# Mutating a nanobody against a MarR-type helix-turn-helix protein

The target was an HTH MarR-type domain-containing protein from Oscillospiraceae.

Target sequence: MDQTREELLRAWMSLSAYIRGNRLLRELSMNEMLVCNLLYRRQEEGGPPVTATELCARTQLLKSQVNHILTAMESRGLIERARSQADRRVVHIHLLERALPLYRREHETVLDILEEIRSTLGEERTRQLTALMDEAVAAVNLHQKQRR

Starting nanobody: QVQLVESGGGSVQAGGSLRLSCAASGYTGGIYAMGWFRQAPGKEREGVAALLVTAGIPYYADSVKGRFTVSLDNAKNTVYLQMNSLKPEDTALYYCAADDFFFRFLLDYDAYEYWGQGTQVTVSA

This is the structural model for those sequences.
Amino acid sequence: MDQTREELLRAWMSLSAYIRGNRLLRELSMNEMLVCNLLYRRQEEGGPPVTATELCARTQLLKSQVNHILTAMESRGLIERARSQADRRVVHIHLLERALPLYRREHETVLDILEEIRSTLGEERTRQLTALMDEAVAAVNLHQKQRR
Amino acid sequence: QVQLVESGGGSVQAGGSLRLSCAASGYTGGIYAMGWFRQAPGKEREGVAALLVTAGIPYYADSVKGRFTVSLDNAKNTVYLQMNSLKPEDTALYYCAADDFFFRFLLDYDAYEYWGQGTQVTVSA
Repeated sequence: MDQTREELLRAWMSLSAYIRGNRLLRELSMNEMLVCNLLYRRQEEGGPPVTATELCARTQLLKSQVNHILTAMESRGLIERARSQADRRVVHIHLLERALPLYRREHETVLDILEEIRSTLGEERTRQLTALMDEAVAAVNLHQKQRR
Repeated sequence: QVQLVESGGGSVQAGGSLRLSCAASGYTGGIYAMGWFRQAPGKEREGVAALLVTAGIPYYADSVKGRFTVSLDNAKNTVYLQMNSLKPEDTALYYCAADDFFFRFLLDYDAYEYWGQGTQVTVSA
């Protein structure tokens, strides 16, 4: 009996649930944190404005879920939606200054959780774990591309 | 802000070699993936080679496997594409791309947000 797939599933789910569970009582939901992270990094990197279509692609959420999240965040003054001057059917999403301290606090909380792992495994084993996780995701993406 | 600058393009006879370079700057945290894409006149942009930066693992289009090699020089923040045994069908404008988006295959055009301006490669029969 090959139990390697079951052991991998358990390991992945336990780590994911641990990180998610330790954030559930915070100012931002996990999906809101993901949206903030994407917007923040794009703005810091000087990239083009983010659209709702791009958020769907990068979060793997349905358009209706993304719109719901954006509406909730907009009502809290965390983001704004602005129509493109070049194409009024395109809506750009911008992270507002009010969101930055909330995002930074939540981001640091996640990094603190991950630091316990890094300090236990050490720098080299943490890098190896990261590389294996990235390789596994890349393998899944290749398989999906090649799907018959 | 992220900037990608390609160099090393040119003209060469079939069977020849060229080495493309892509210098990256302005990225936040670290680059997850870097890729090389190409576009011939009248054709869609297609993935050629990509590097999963954290693991050092390359990916290649079937049409270039065994002929092209992608590598990274961390000290210079530069990705290289060594192109050997070039064929006329390799003639194209070559683009460097970078991203930290992990829900797309690294040779897919829509996996990348940051692009260079491109460098021309022309291979004569």

The nanobody lay across a largely helical surface. Its CDR3 loop reached the target's Arg41, Arg42, Arg58 and the stretch from Asn141 to Lys145. CDR2 rested on the helix bearing Asp134 and Glu135, while CDR1 and the N-terminus met the target around Glu45. Residues are numbered sequentially along each chain, not by an antibody scheme.

All structures and binding changes here were computed, not measured. Each mutant was compared with the parent sequence, the best design up to that point. Mutated residues always belong to the nanobody.

## Aspartate 100 to glycine and arginine 104 to aspartate

Asp100 formed salt bridges with the target's Arg41 and Arg58, and the backbone of Arg104 hydrogen-bonded to its Asn141. Predicted affinity fell sharply, and the pair was dropped. The mutant could not be placed reliably on the target. Losing the salt bridges is a plausible cause, though either mutation could be responsible.

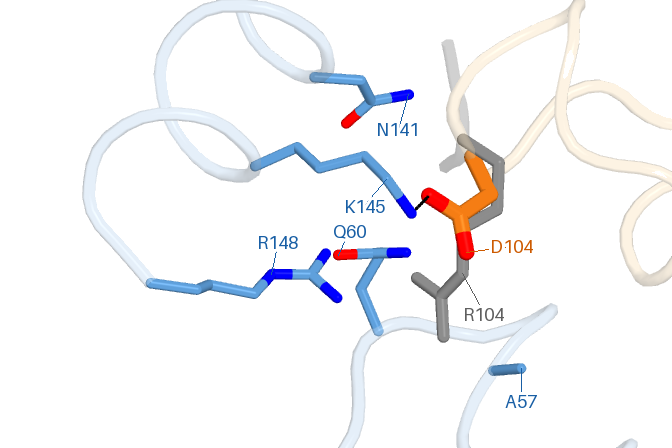
Arginine 104 to aspartate, with the old side chain gray, the new one orange, and target residues including Asn141 and Lys145 blue. The close-ups each come from a single predicted structure, whose polar contacts are dashed; the text counts only contacts that most of the models share.

## Tyrosine 59 to arginine and tyrosine 114 to serine

Tyr59 only grazed the target's Ala138, whereas Tyr114 hydrogen-bonded to its Glu45 and lay against Glu45 and Gly47. This mutant was predicted to bind far worse and was discarded. No dependable binding mode emerged, but serine may have been too small to replace the ring's packing.

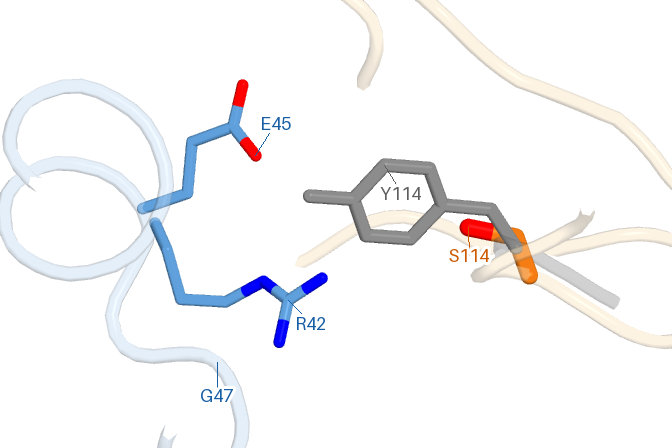
Tyrosine 114 to serine, beside the target's Arg42, Glu45 and Gly47.

## Glycine 29 to tyrosine and glutamate 113 to asparagine

Gly29 had no lasting contact. Glu113 formed a salt bridge with the target's Arg42 but sat near its similarly charged Glu54. Predicted affinity increased, making this the parent sequence. Tyr29 packed against the target's Tyr40, Arg41 and Glu45, and Asn113 hydrogen-bonded to Glu54. Added packing, relief of repulsion or both probably helped.

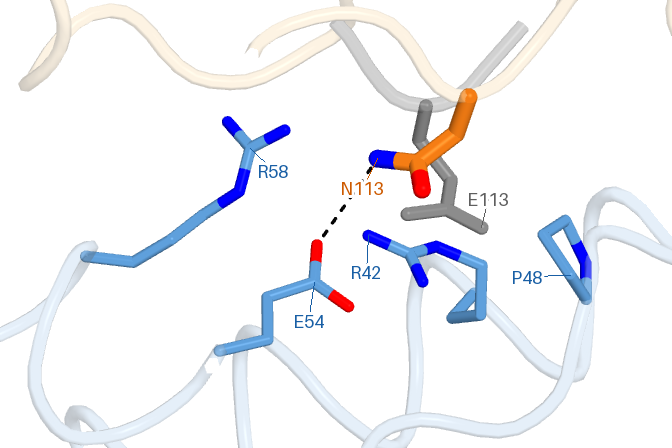
Glutamate 113 to asparagine, among the target's Arg42, Pro48, Glu54 and Arg58.

## Tyrosine 59 to phenylalanine and asparagine 113 to threonine

Tyr59 still brushed the target's Ala138, and Asn113 held its bond to Glu54. The modelled interaction stayed about as strong, so the parent sequence remained. Phe59 was equally peripheral, while Thr113 hydrogen-bonded to the target's Arg42 and Arg58 instead, apparently an even trade.

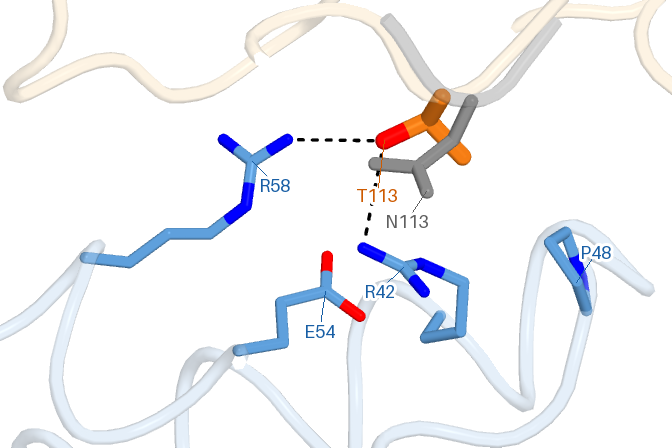
Asparagine 113 to threonine, with the target's Arg42, Pro48, Glu54 and Arg58.

## Alanine 111 to glutamate

Ala111 hydrogen-bonded to the target's Arg58 through its backbone. Predicted affinity was essentially unchanged, and the mutation was not kept. Glu111 made the same bond without adding a salt bridge, suggesting that the side chain mattered little.

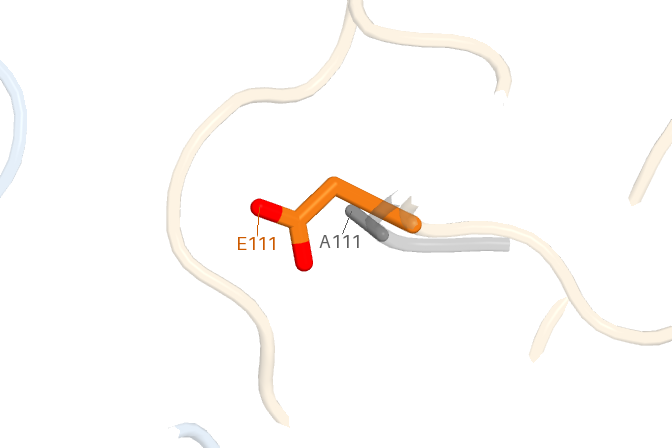
Alanine 111 to glutamate, with no target residue near enough to draw.

## Tyrosine 29 to methionine and tyrosine 114 to glycine

Tyr29 covered the target's Tyr40, Arg41 and Glu45, while Tyr114 touched Glu45 and Gly47. The modelled interaction got weaker, and both tyrosines stayed. Met29 reached only Arg41 and Gly114 made no stable contact, so lost packing at either site could explain the decline.

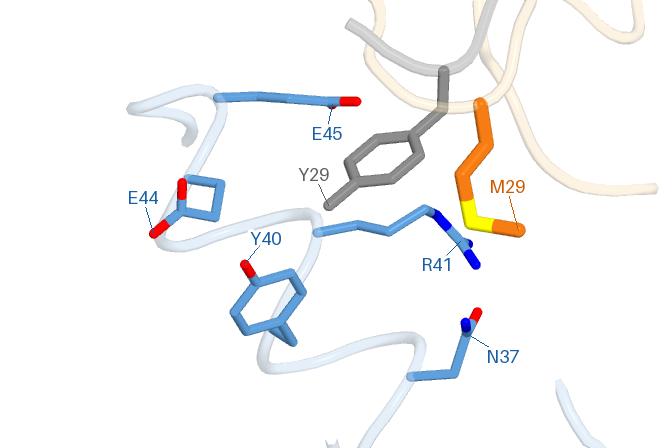
Tyrosine 29 to methionine, near the target's Tyr40, Arg41 and Glu45.

## Aspartate 99 to glutamate and arginine 104 to lysine

Asp99 formed a salt bridge with the target's Arg58, and Arg104 now lay close to that same positive charge. The mutant was predicted to bind better and became the parent sequence. Glu99 preserved the bridge, while Lys104 avoided the repulsion and made a backbone hydrogen bond to the target's Asn141. Better-placed charges may explain the gain, but neither mutation was tested alone.

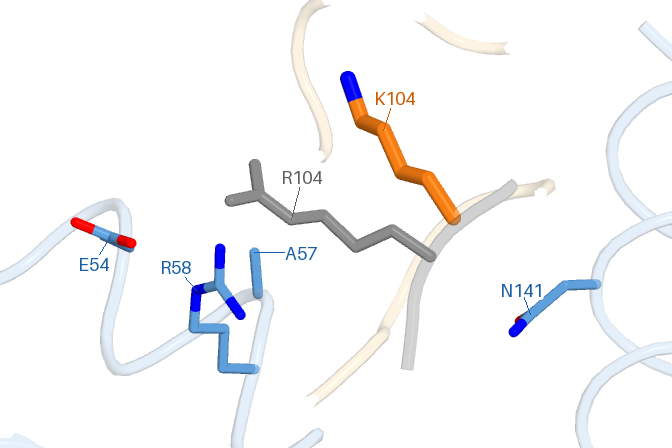
Arginine 104 to lysine, with the target's Glu54, Ala57, Arg58 and Asn141.

## Leucine 52 to glycine and tyrosine 114 to valine

Leu52 rested on the target's Asp134 and Glu135, and Tyr114 on its Glu45 and Gly47. A large decrease in predicted affinity ruled this mutant out. Its position on the target was uncertain. Shrinking both side chains may have removed support from separate parts of the interface.

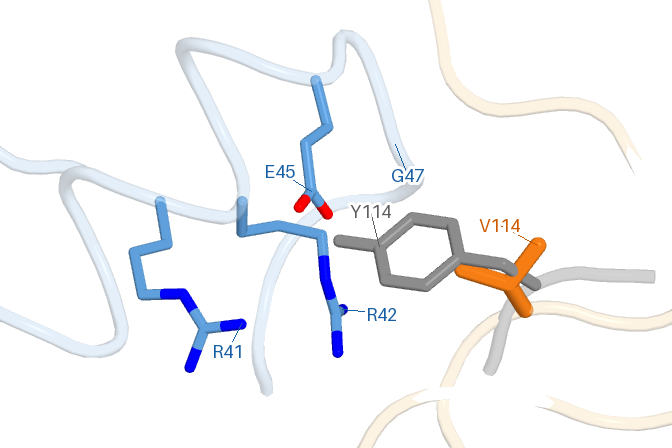
Tyrosine 114 to valine, beside the target's Arg41, Arg42, Glu45 and Gly47.

## Phenylalanine 102 to proline

Phe102 made only glancing contact with the target's Arg58. Predicted affinity was higher with proline, which was carried forward. Pro102 packed on the target's Val137, and the nanobody's Tyr29 gained contacts with the target's Tyr103 and His107. Proline restricts the backbone, so it may have steadied CDR3 while covering a hydrophobic spot.

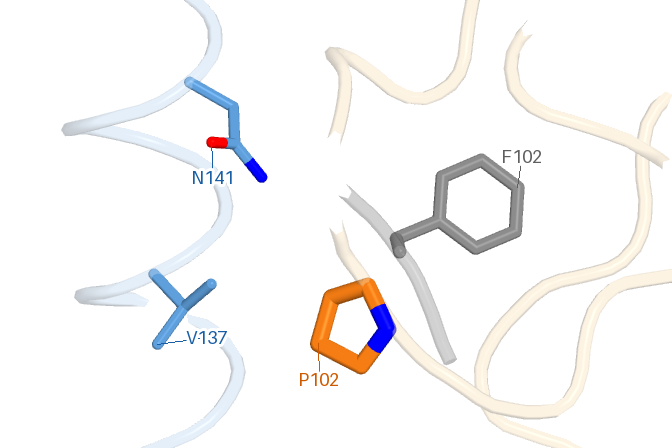
Phenylalanine 102 to proline, near the target's Val137 and Asn141.

## Threonine 28 to proline and phenylalanine 105 to aspartate

Thr28 hydrogen-bonded to the target's Glu45 through both side chain and backbone. Phe105 lay across its Asn141, Leu142 and Lys145. Predicted affinity decreased, and neither mutation was kept. Pro28, lacking a hydroxyl and a backbone NH, lost those bonds. Asp105 gained a salt bridge to Lys145 but left Asn141 and Leu142, and the bridge apparently could not offset the combined losses.

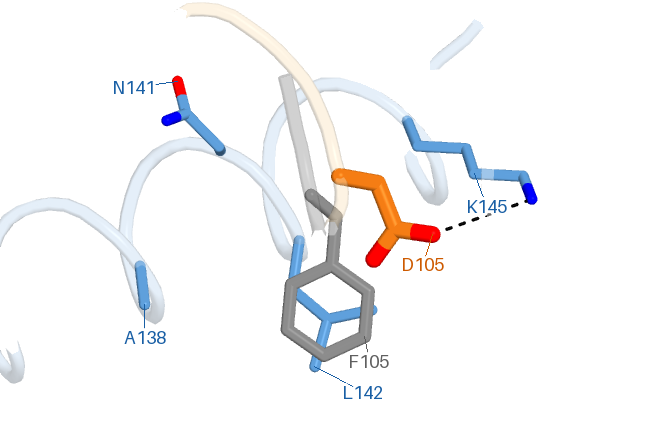
Phenylalanine 105 to aspartate, with the target's Asn141, Leu142 and Lys145.

## Tyrosine 114 to leucine

Tyr114 both packed against the target's Glu45 and hydrogen-bonded to it. Leucine was predicted to bind about equally well, leaving the parent sequence in place. Leu114 kept the Glu45 packing without the bond. Bulk therefore seemed more important than the hydroxyl, consistent with the earlier, smaller replacements, although those all came with another mutation.

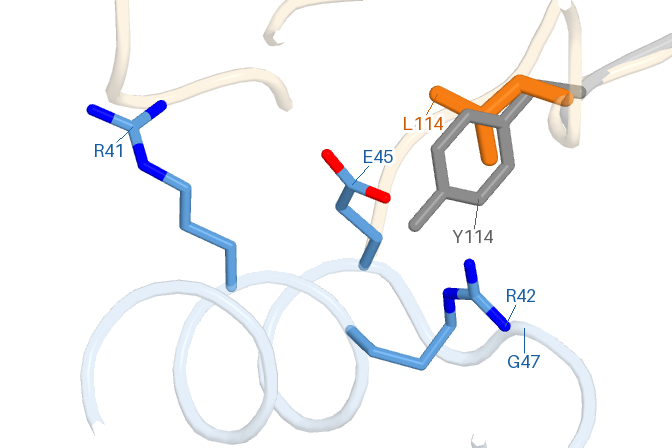
Tyrosine 114 to leucine, near the target's Arg41, Arg42, Glu45 and Gly47.

## Glycine 26 to isoleucine and tyrosine 32 to glutamate

Gly26 skimmed the target's Glu45, and Tyr32 leaned on its Asp134. The modelled interaction became much weaker, so the pair was rejected. No trustworthy complex was obtained. Glu32 might have been repelled by Asp134, or Ile26 might have strained CDR1.

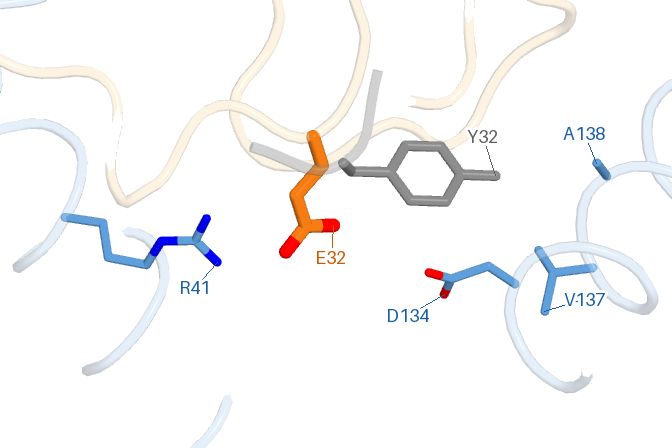
Tyrosine 32 to glutamate, with the target's Arg41, Asp134, Val137 and Ala138.

## Isoleucine 57 to threonine

Ile57 packed against the target's Glu135. This mutation raised predicted affinity and joined the parent sequence. Thr57 retained the packing and added a hydrogen bond to Glu135. Threonine is branched like isoleucine, but its hydroxyl probably made it a better neighbor for a carboxylate.

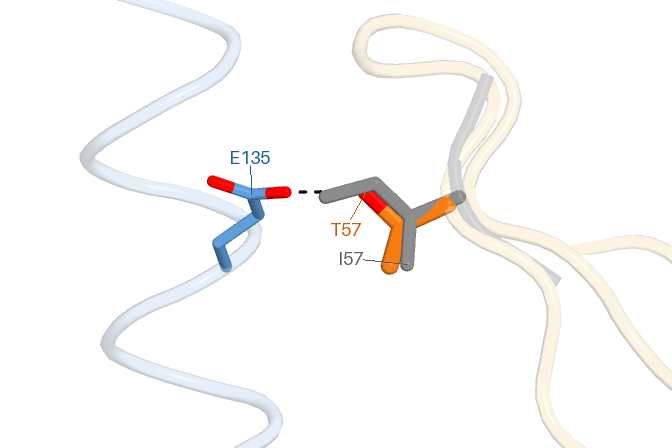
Isoleucine 57 to threonine, beside the target's Glu135.

## Tyrosine 27 to phenylalanine and threonine 54 to valine

Tyr27 scarcely reached the target's Glu45, while Thr54 touched its Ala131 and hydrogen-bonded to Asp134. The modelled interaction got stronger, and both mutations were carried forward. Phe27 remained marginal. Val54 gave up the Asp134 bond but packed on the target's Thr130 and Ala131, with a backbone hydrogen bond to Arg127. A snugger nonpolar fit is plausible, though Phe27 may also have contributed.

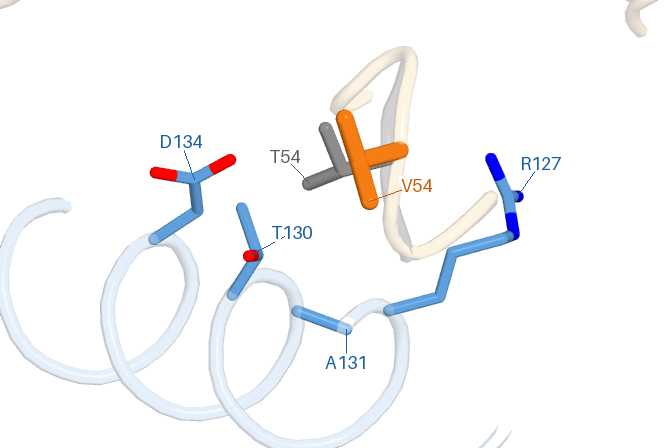
Threonine 54 to valine, among the target's Arg127, Thr130, Ala131 and Asp134.

## Tyrosine 59 to valine and phenylalanine 105 to arginine

Tyr59 lay at the rim by the target's Ala138, and Phe105 covered its Asn141, Leu142 and Lys145. Predicted affinity was lower, so the parent sequence stood. Val59 just brushed Leu142, and Arg105 kept only a faint contact with Asn141. As with aspartate, a charged residue seemed a poor substitute for the ring, though Val59 may share the blame.

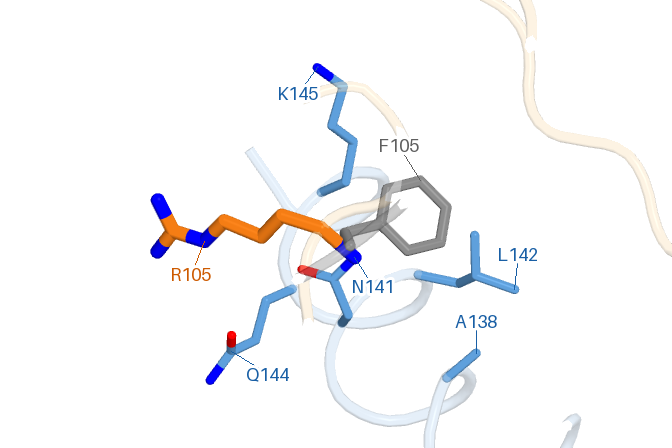
Phenylalanine 105 to arginine, with the target's Asn141, Leu142 and Lys145.

## Lysine 104 to histidine

Lys104 bonded to the target's Asn141 through its backbone. Predicted affinity held roughly level, and lysine was retained. His104 only grazed Asn141, suggesting that this bond contributed little.

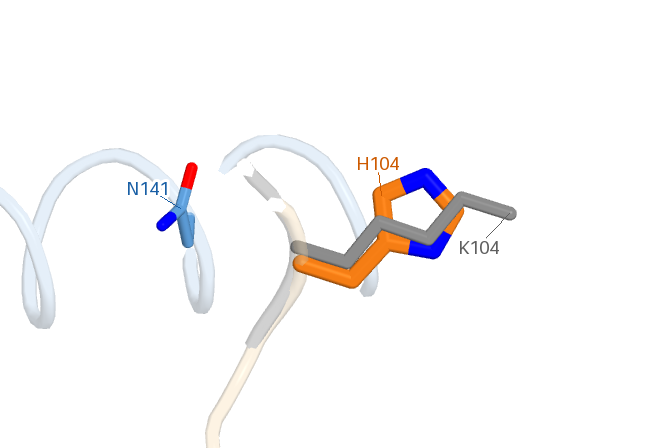
Lysine 104 to histidine, beside the target's Asn141.

## Phenylalanine 101 to tyrosine

Phe101 packed on the target's Leu34 and Arg41, with a backbone hydrogen bond to Arg58. The mutant was predicted to bind much like the parent sequence and was not adopted. Tyr101 retained only the Arg41 packing, and the contacts do not explain why the losses cost so little.

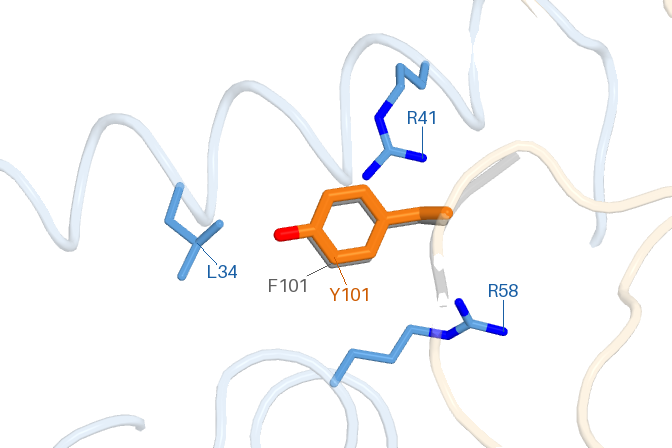
Phenylalanine 101 to tyrosine, with the target's Leu34, Arg41 and Arg58.

## The final design

The best design carried Phe27, Tyr29, Val54, Thr57, Glu99, Pro102, Lys104 and Asn113. Its interface was modelled with confidence, and its predicted affinity was far higher than that of the starting nanobody.

Final sequence: QVQLVESGGGSVQAGGSLRLSCAASGFTYGIYAMGWFRQAPGKEREGVAALLVVAGTPYYADSVKGRFTVSLDNAKNTVYLQMNSLKPEDTALYYCAAEDFPFKFLLDYDAYNYWGQGTQVTVSA

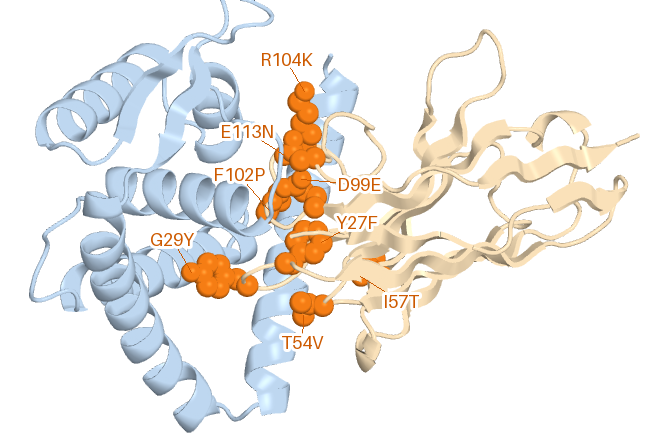
The final complex, with the target pale blue, the nanobody pale orange, and side chains that differ from the start as orange spheres.

## What this target wants from a binder

Around the target's Tyr40, Arg41 and Glu45, the predictions favored tyrosine at nanobody position 29, a hydrogen-bonding threonine at 28 and a bulky residue at 114. Acidic residues at 99 and 100 paired with the target's Arg58 and Arg41, while a neutral polar residue at 113 suited the mixed charges of its Arg42 and Glu54.

Along the target's helix from Arg127 to Lys145, the favored designs placed valine 54 on Thr130 and Ala131, tyrosine 32 and leucine 52 on Asp134, threonine 57 on Glu135, proline 102 on Val137 and phenylalanine 105 on Leu142. The evidence was clearest for positions 57 and 102, where single mutations increased predicted affinity.

The predictions argued against small residues at 52 and 114, a charge at 105, removal of the acid at 100 and like charges facing each other, although these warnings came from paired mutations.